# Fitting an antibody Fv to the helices and loops of an Hpt domain

A site built from helices and loops poses a mixed chemical problem: nonpolar side chains need cover, while exposed backbone groups and charges need partners to replace the water they lose. An antibody Fv faced such a site on an Hpt domain-containing protein from Phenylobacterium. All structures here were computed, and every verdict on binding came from a prediction, not a measurement.

Target sequence: MDDALVEVRRQFRQRCSGDLRALRSAMREPRGIAATSFQTMVHRISGIAGTLGFPELGAAAVEVDRDFSRDAEISLAGLQRLEIALAEVAEPPGDLSAR

Starting Fv: VH: QVQLPESGPRLVKPSETLSLTCSVSGEFSFLFIKNWTWIRQHPGKGLEWIGNIQLGVNENYSPSLKTRLTISIDTSKNQFYLRLNSATAADTAVYYCARIQFVFGEDSDEEFYSAVWGQGTTVTVSS VL: DIVMTQSPLSLPVTPGEPASISCRSSQSLLDDDGENVVDWYLQKPGQSPQLLIYLASNRQSGVPDRFSGSGSGTYFTLKISRVEAEDVGVYYCMQGLQFPYTFGQGTKVEIK

Backbone model:
Amino acid sequence: MDDALVEVRRQFRQRCSGDLRALRSAMREPRGIAATSFQTMVHRISGIAGTLGFPELGAAAVEVDRDFSRDAEISLAGLQRLEIALAEVAEPPGDLSAR
Amino acid sequence: QVQLPESGPRLVKPSETLSLTCSVSGEFSFLFIKNWTWIRQHPGKGLEWIGNIQLGVNENYSPSLKTRLTISIDTSKNQFYLRLNSATAADTAVYYCARIQFVFGEDSDEEFYSAVWGQGTTVTVSS
Amino acid sequence: DIVMTQSPLSLPVTPGEPASISCRSSQSLLDDDGENVVDWYLQKPGQSPQLLIYLASNRQSGVPDRFSGSGSGTYFTLKISRVEAEDVGVYYCMQGLQFPYTFGQGTKVEIK
């Protein structure tokens, strides 16, 4: 039971490393943060991160996800918060790039 | 509606720095990510994108100008700037500031895919 | 850099007749969402450019429905179904898929 939850959290951290690279790539492209793939990534994180024990990442993703849904514009502060939170979670643990 | 008047010297001497200001007014916010852009048009020629800034996200410069060009923003003054060092006669042009943006928006409101341009300012680089 | 090539560069027109302008890109302008990231602008004499068509085929608010855009990949067309005198000026296509943004050379439309 506890081993299964630890493994799910580890897999989530591993996926967050890919998500962080995708976010940074999107920031460099003219339309990257407006792309459906970016919106889908944020929505997925917003739905599960808090439940898996990553409440700051979950909260940051919820705010960015709401910007997509309601205002049609992403706040600068929201995007920066999401990047920082994603870096803190990213696999492997102890990798300084996570910060 | 957003307005983007450009201002700066009309005459710049060769080797000096060409400096322009875009003053942003109207209904807008720098709290949201927007693409603030400089474009120029040489006499009798077409349009040339020269650079942009999306505050906190990216800054990009035309490869031909990259070593001499800086774009910056001052959110407290609602202004963004063009600085082109070591000006030459080849930099003589009409300079436009613009917000060229498609992030996403309501399906019925095309303001979120918009291109708003200033009226342009003519800069001559000559002795 | 993506090169945008317009044809024709000069287009004399008779009011009431159709007009067509083409734009070719040196590589596909299709993004990951399936959108063709090309915009069309009109610069009327003495004015700043104004957006007509975005993402290949979407008409900007306030633009008359006689203007239409089409195309995909590397070939795009702006059409005016019935040219009016107020349509004179220089038309530009622009790609926004990747930096640096690039424009076509412009097509000068004038009444003959």
């Amino acid at each position: 039971m506890d081993d299964a939850l630890v493994e799910v959290r580890r897999q989530f951290r591993q996926r967050c490393s890919g998500d962080l690279r995708a976010l940074r790539s999107a920031m460099r492209e003219p339309r990257g943060i407006a792309a459906t793939s970016f919106q889908t990534m944020v929505h997925r994180i917003s739905g599960i991160a808090g439940t898996l024990g990553f409440p700051e990442l979950g909260a940051a993703a919820v705010e960015v996800d709401r910007d997509f849904s309601r205002d049609a514009e992403i706040s600068l502060a929201g995007l920066q918060r999401l990047e920082i939170a994603l870096a803190e979670v990213a696999e492997p643990p102890g990798d300084l790039s996570a910060r | 509606q957003v307005q983007l008047p450009e201002s700066g010297p009309r005459l710049v001497k060769p080797s000096e720095t060409l400096s322009l200001t875009c003053s942003v007014s109207g209904e807008f916010s720098f709290l949201f990510i927007k693409n603030w852009t400089w474009i120029r048009q040489h006499p009798g020629k077409g349009l040339e994108w020269i650079g942009n800034i999306q505050l906190g996200v990216n800054e990009n410069y035309s490869p031909s100008l990259k070593t001499r060009l800086t774009i910056s923003i001052d959110t407290s003054k609602n202004q963004f700037y063009l600085r082109l060092n070591s000006a030459t006669a080849a930099d003589t042009a009409v300079y436009y500031c613009a917000r060229i943006q498609f992030v996403f928006g309501e399906d019925s409101d095309e303001e979120f895919y918009s291109a708003v341009w200033g009226q342009g300012t003519t800069v001559t680089v000559s002795s | 850099d993506i090169v945008m090539t317009q044809s024709p560069l000069s287009l004399p027109v008779t009011p009431g007749e159709p007009a067509s302008i083409s734009c070719r890109s040196s590589q596909s302008l299709l993004d990951d969402d399936g959108e063709n990231v090309v915009d069309w602008y009109l610069q009327k004499p003495g004015q700043s450019p104004q957006l007509l068509i975005y993402l290949a085929s979407n008409r900007q608010s306030g633009v008359p429905d006689r203007f239409s855009g089409s195309g995909s990949g590397t070939y795009f067309t702006l059409k005016i179904s019935r040219v009016e005198a107020e349509d004179v000026g220089v038309y530009y296509c622009m790609q926004g898929l990747q930096f640096p943004y690039t424009f076509g050379q412009g097509t000068k439309v004038e009444i003959k």

Numbering runs sequentially along each chain. Antibody residues carry the prefix VH or VL, and all others belong to the target. Each candidate was built on and compared with the current lead, initially the starting Fv.

## VL Phe99Leu

This CDR-L3 replacement ranked better and became the current lead. Leucine lay against Pro30, as phenylalanine had. VH Asn52 and VH Gln54 now also met that proline, the latter hydrogen bonding to its backbone, although VH Leu55 loosened from Leu76 and VL Asp33 lost a bond to Thr36. The smaller side chain may have let both chains close around Pro30.

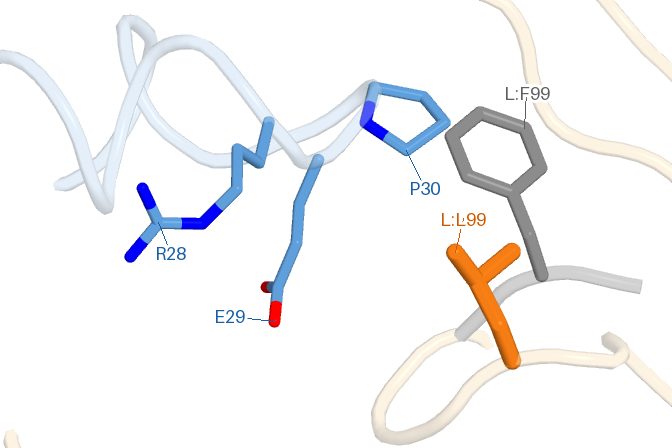
VL Phe99Leu, with the old side chain in gray, the new in orange, and target Arg28, Glu29 and Pro30 in blue. The close-ups each come from a single predicted structure, whose polar contacts are dashed; the text counts only contacts that most of the models share.

## VH Leu55Val/VL Gln60Ala/VL Leu99Trp

The combination was predicted to be harmless but no improvement, so it was not kept. VH Val55 rested on Leu76, and VL position 60 still had no lasting contact. VL Trp99 added a hydrogen bond to the Arg28 backbone, but VH Asn52 and VH Gln54 left Pro30. Gains and losses may have cancelled.

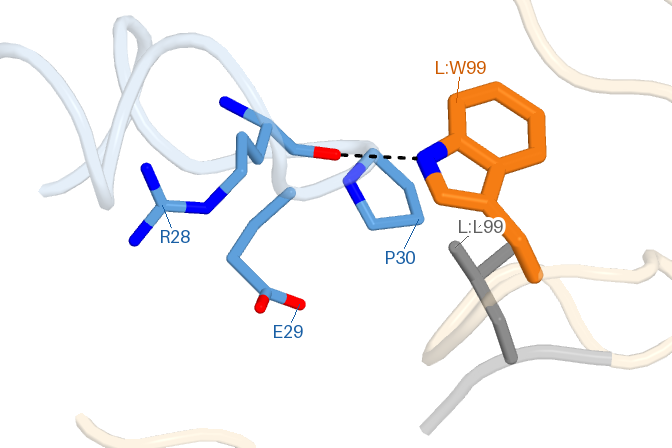
VL Leu99Trp beside target Arg28, Glu29 and Pro30.

## VH Gly56Asn

This candidate ranked far worse and could not be placed reliably on the target. The CDR-H2 glycine had only grazed Leu76 and Gln80, so its value probably lay in its small size or backbone freedom.

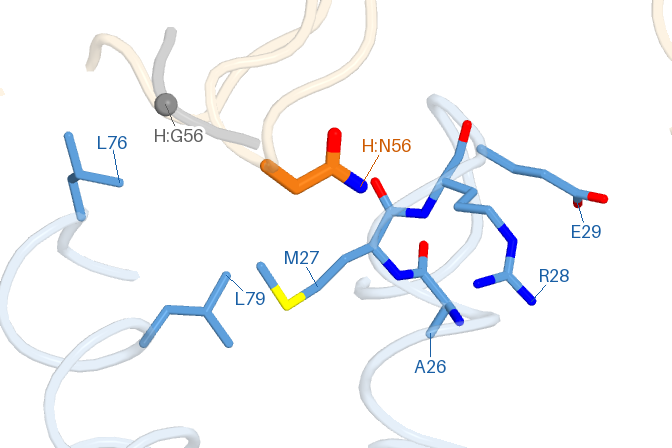
VH Gly56Asn laid onto the lead's pose, near target Met27, Leu76 and Leu79.

## VH Phe30Asp

Aspartate at this CDR-H1 position came out behind in the prediction. It brushed Leu76, whereas phenylalanine had no regular partner. Elsewhere, the VH Gly105 backbone gained a hydrogen bond to Asp71 and VH Phe104 left Ala72. These changes did not clearly explain the decline.

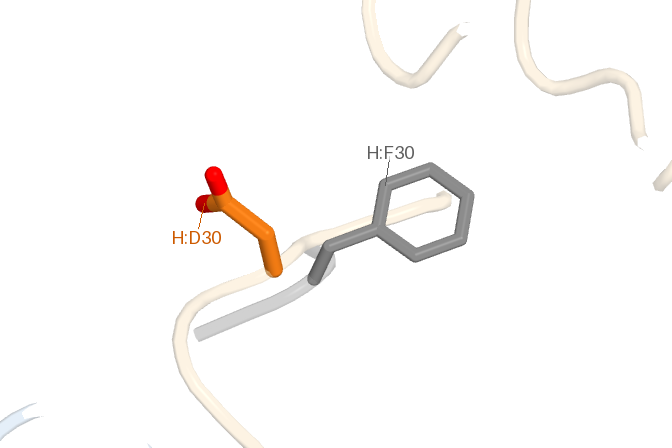
VH Phe30Asp, with no target residue near enough to draw.

## VH Phe32Met/VH Phe104Tyr/VH Asp107Tyr

Together these replacements were predicted to be helpful, and all entered the current lead. Flexible VH Met32 reached Ile74 while retaining Glu73 and Ser75. In CDR-H3, VH Tyr104 traded a nonpolar patch that included Phe68 and Ile74 for Arg31 and Ala35, hydrogen bonding to Arg31 and, through its backbone, to Gln39. VH Tyr107 leaned on Gln39, whereas aspartate had only skimmed Ser69 and Arg70. The VL Gly96 backbone also bonded to Arg31. No single replacement could be credited.

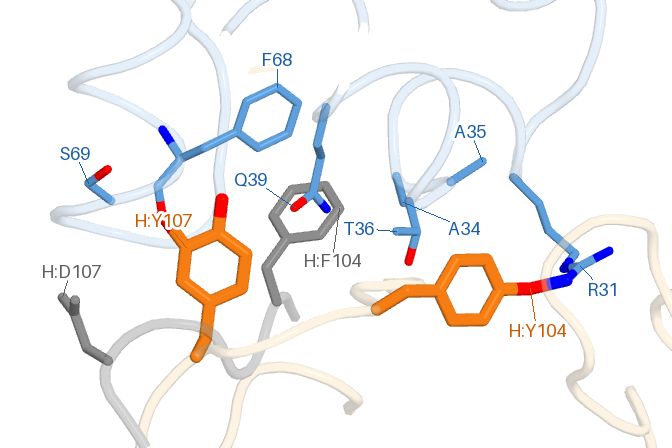
VH Phe104Tyr/VH Asp107Tyr near target Arg31, Ala35 and Gln39, with the old binder laid onto the new pose.

## VH Phe30Asp/VH Val103Leu/VH Gly105Asp

The prediction put this candidate far behind, without a trustworthy pose. In the current lead, VH Val103 covered Ala72 and VH Gly105 lightly touched Thr36. Added bulk or charge may have disturbed CDR-H3, but VH Phe30Asp had also been unfavorable alone.

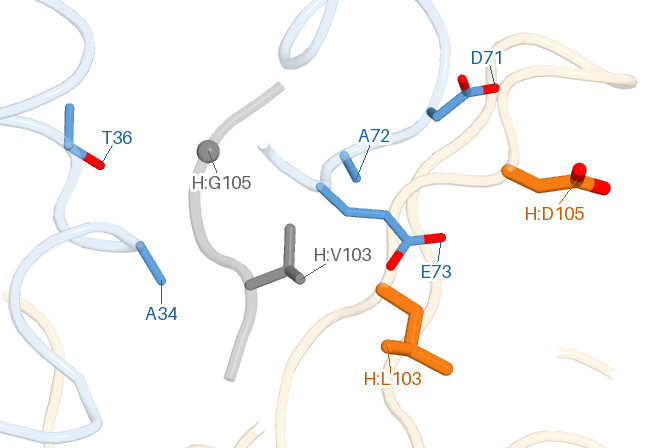
VH Val103Leu/VH Gly105Asp laid onto the lead's pose, near target Thr36, Asp71 and Ala72.

## VH Leu31Ser/VH Gly56Asn/VL Leu99Trp

This set ranked far worse, and the pose moved. VH Leu31 had paired backbone to backbone with Leu76, but serine met Glu73 and Ile74 instead. The backbone bond with Ile74 passed from VH Ile33 to VH Met32, suggesting that CDR-H1 had slipped out of register. VL Trp99 again bonded to Arg28. VH Asn56 found no stable partner and, given its earlier result, was a plausible cause.

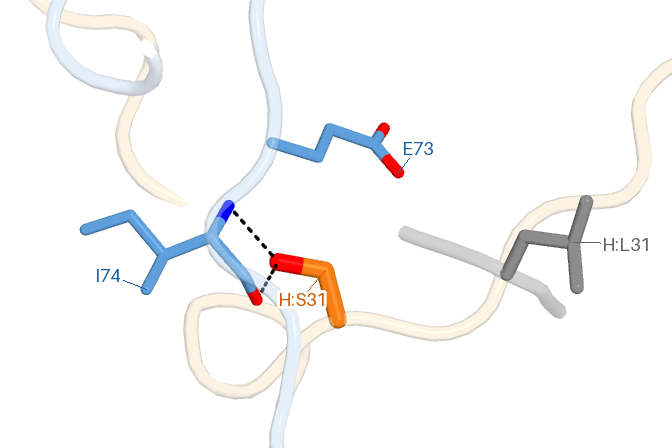
VH Leu31Ser near target Glu73 and Ile74, with the old binder laid onto the new pose.

## VH Asn35His/VH Gln54Tyr/VH Gly56Asn

These changes were predicted to be very harmful, and no dependable complex emerged. Rings replaced VH Gln54, which had bonded to the Pro30 backbone, and VH Asn35, which had grazed that proline. Crowding was possible, although VH Gly56Asn alone might have sufficed.

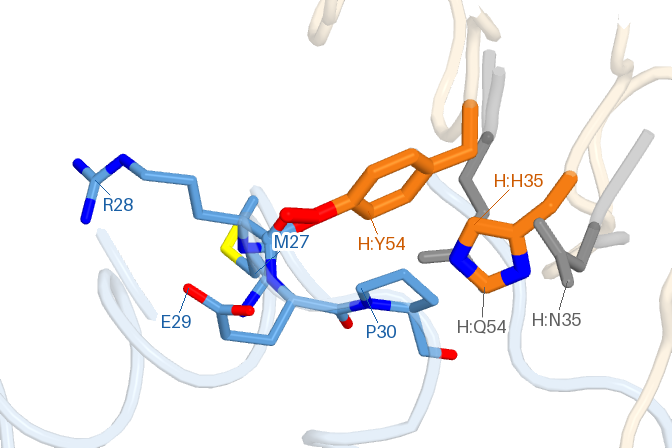
VH Asn35His/VH Gln54Tyr with target Met27 through Pro30.

## VH Asn58Asp/VH Phe112Tyr/VL Asp31Glu

Although chemically conservative, this trio ranked far worse and left the pose uncertain. VH Asn58 had hydrogen bonded to the backbones of Met27 and Glu29, and aspartate lacks its donor group. That loss could not be separated from possible effects on VH Phe112 packing against Asp71 and Ala72, or on the VL Asp31 salt bridge with Arg31.

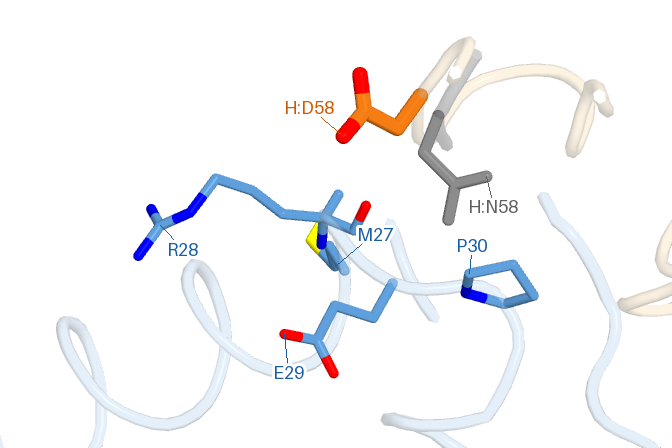
VH Asn58Asp laid onto the lead's pose, beside target Met27 through Pro30.

## VH Phe30Asp/VH Leu31Ser/VL Leu97Gly

This candidate came out ahead in the prediction and became the current lead. VH Ser31 preserved the backbone bond with Leu76, which requires no particular side chain. Neither VH Asp30 nor VL Gly97 held a steady contact. VL Leu97 had brushed Arg31, which now gained a hydrogen bond from VH Tyr113 and lost its salt bridge with VL Asp31. Removing the leucine perhaps let the arginine resettle, but nothing isolated that effect. VH Phe30Asp, unfavorable earlier, was at least tolerated in this setting.

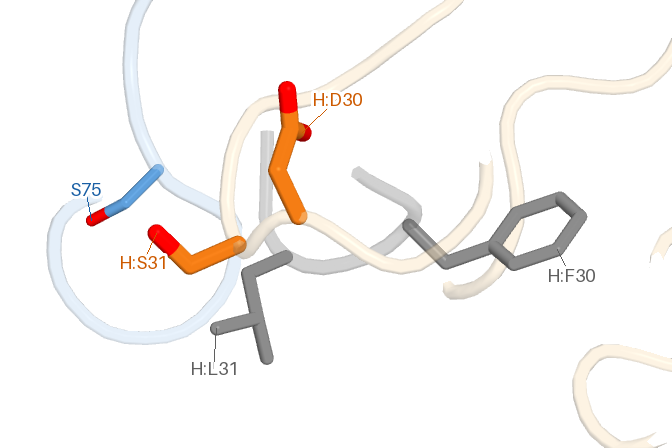
VH Phe30Asp/VH Leu31Ser near target Ser75.

## VL Leu99Trp

On its own, tryptophan ranked worse. It retained Pro30, reached Glu29 and bonded to the Arg28 backbone, and the VL Asp31 salt bridge returned. However, VH Asn52 and VH Gln54 again lost Pro30. The large ring apparently cost its neighbors more than it contributed.

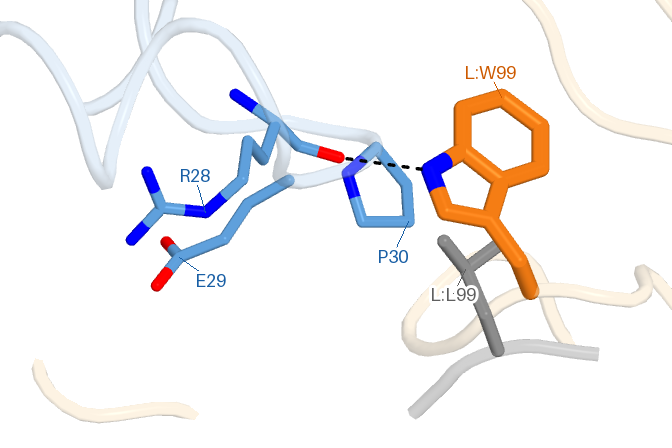
VL Leu99Trp with target Arg28, Glu29 and Pro30.

## VH Ile33Asn/VL Leu99Trp/VL Tyr101Phe

The combination fell far behind in the prediction, with a shifted pose. VH Ile33 had nestled among target Ile33, Ile74, Ser75, Leu76 and Leu79, whereas asparagine made only glancing contacts. The CDR-H1 backbone bonds slipped by one residue. VL Trp99 bonded to Arg28 as before, and VL Phe101 kept Pro30 but lost Arg31.

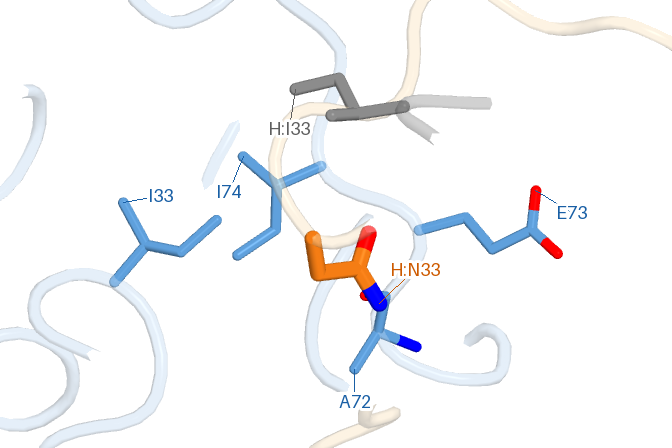
VH Ile33Asn near target Ile33, Ala72 and Ile74, with the old binder laid onto the new pose.

## VH Ile33Asn

Alone, this replacement was also predicted to be very harmful. Asparagine touched target Ile33 and bonded to the Ala72 and Ile74 backbones, but gave up the remaining packing, and VH Ser31 lost its bond with Leu76. New hydrogen bonds seemed a poor exchange for filling a hydrophobic patch.

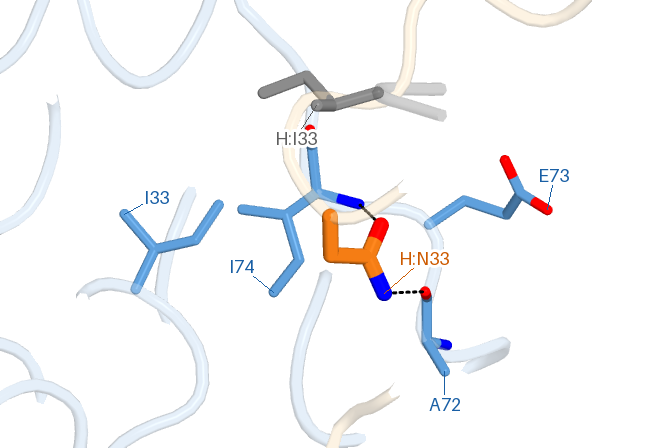
VH Ile33Asn beside target Ile33 and Ala72 through Ile74, with the old binder laid onto the new pose.

## VH Gly105Asp/VH Glu106Arg/VL Leu99Trp

This candidate ranked worse despite new polar contacts. Where glutamate had been unengaged, VH Arg106 bonded to His43 and Ser69 and formed a salt bridge with Asp65. VH Asp105 merely grazed Ala72. With VL Trp99 present, VH Asn52 and VH Gln54 once more left Pro30, which may have masked any benefit from the arginine.

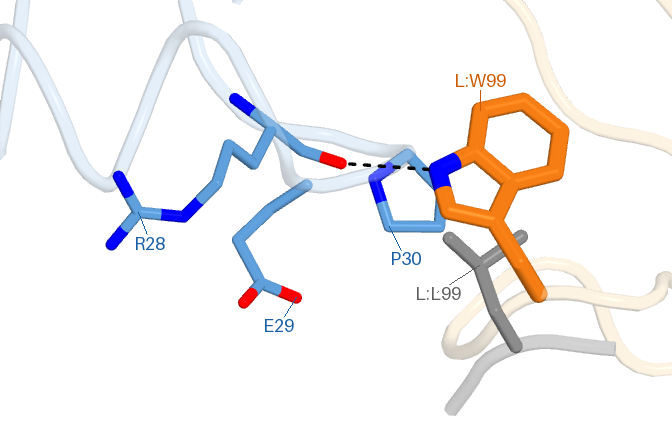
VL Leu99Trp next to target Arg28, Glu29 and Pro30.

## VH Tyr104Phe/VL Asp33Tyr/VL Gly96Leu

These replacements came out far behind in the prediction, with no reliable placement. VL Asp33 had hydrogen bonded to Thr36 and Ser37, an arrangement that bulky tyrosine was unlikely to reproduce. Changing VH Tyr104 beside Ala34 or enlarging VL Gly96 beside Arg31 could also have contributed.

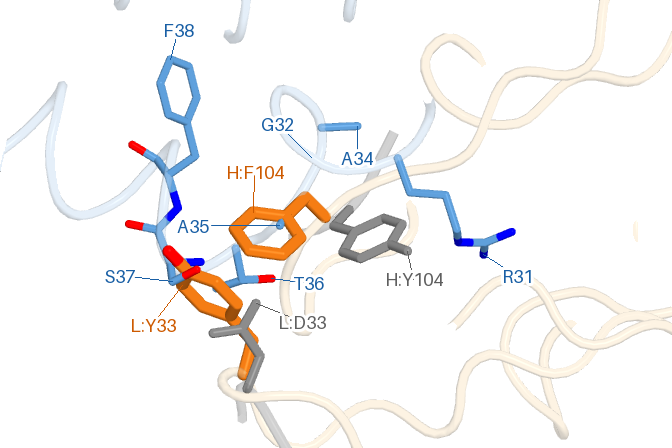
VH Tyr104Phe/VL Asp33Tyr laid onto the lead's pose, near target Ala34, Thr36 and Ser37.

## VH Asn58Leu/VH Tyr104His/VL Gly96Glu

This set ranked far worse, and its pose was unresolved. Leucine could not supply the hydrogen bonds that VH Asn58 had made to Met27 and Glu29. The other replacements altered the ring against Ala34 and added bulk and charge beside Arg31, so the cause remained open.

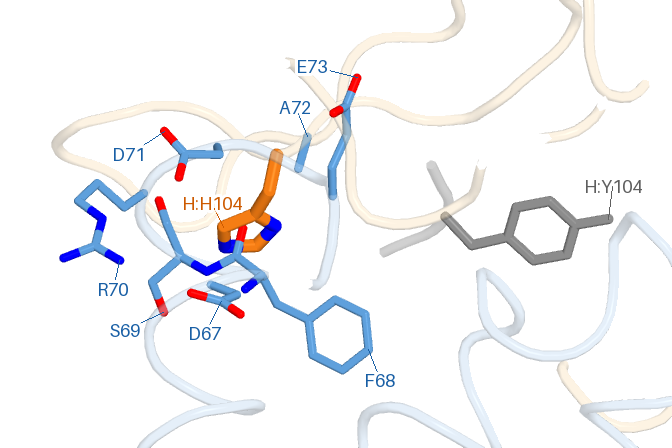
VH Tyr104His laid onto the lead's pose, with target Asp67 through Glu73.

## The final design and what the site favored

The best design combined VL Phe99Leu, VH Phe32Met/VH Phe104Tyr/VH Asp107Tyr and VH Phe30Asp/VH Leu31Ser/VL Leu97Gly. It ranked far better than the starting Fv, and its interface was predicted with confidence.

Final Fv: VH: QVQLPESGPRLVKPSETLSLTCSVSGEFSDSMIKNWTWIRQHPGKGLEWIGNIQLGVNENYSPSLKTRLTISIDTSKNQFYLRLNSATAADTAVYYCARIQFVYGEYSDEEFYSAVWGQGTTVTVSS VL: DIVMTQSPLSLPVTPGEPASISCRSSQSLLDDDGENVVDWYLQKPGQSPQLLIYLASNRQSGVPDRFSGSGSGTYFTLKISRVEAEDVGVYYCMQGGQLPYTFGQGTKVEIK

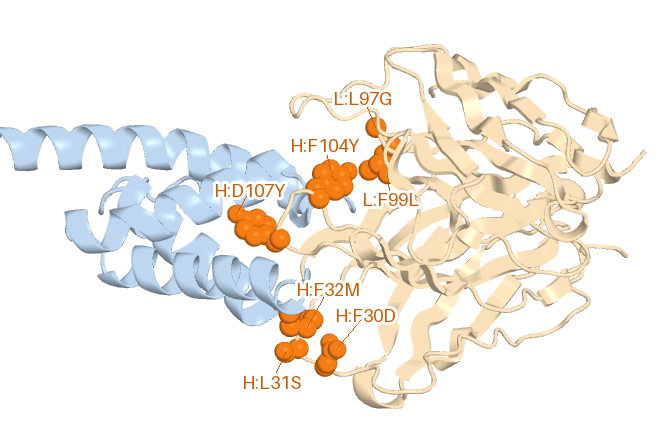
The final complex, with the target in pale blue, the binder in pale orange and side chains changed from the start as orange spheres.

The predictions favored a hydrophobic side chain at VH position 33 against target Ile33, Ile74, Leu76 and Leu79, with the CDR-H1 backbone paired to Ile74 and Leu76. At Pro30 they preferred leucine to an aromatic ring at VL position 99, apparently leaving room for VH Asn52 and VH Gln54. They also favored keeping glycine at VH position 56.

Evidence for the other positions came from modelled contacts and grouped replacements. It supported a hydrogen bond donor at VH position 58 for the Met27 and Glu29 backbones, a compact acceptor at VL position 33 for Thr36 and Ser37, methionine at VH position 32, and tyrosines at VH positions 104 and 107. Arg31 was held by VL Asp39 and VH Tyr113. The changes to avoid were a polar residue in the hydrophobic patch, asparagine in place of the CDR-H2 glycine, and bulk beside Pro30 that gained contacts at its neighbors' expense.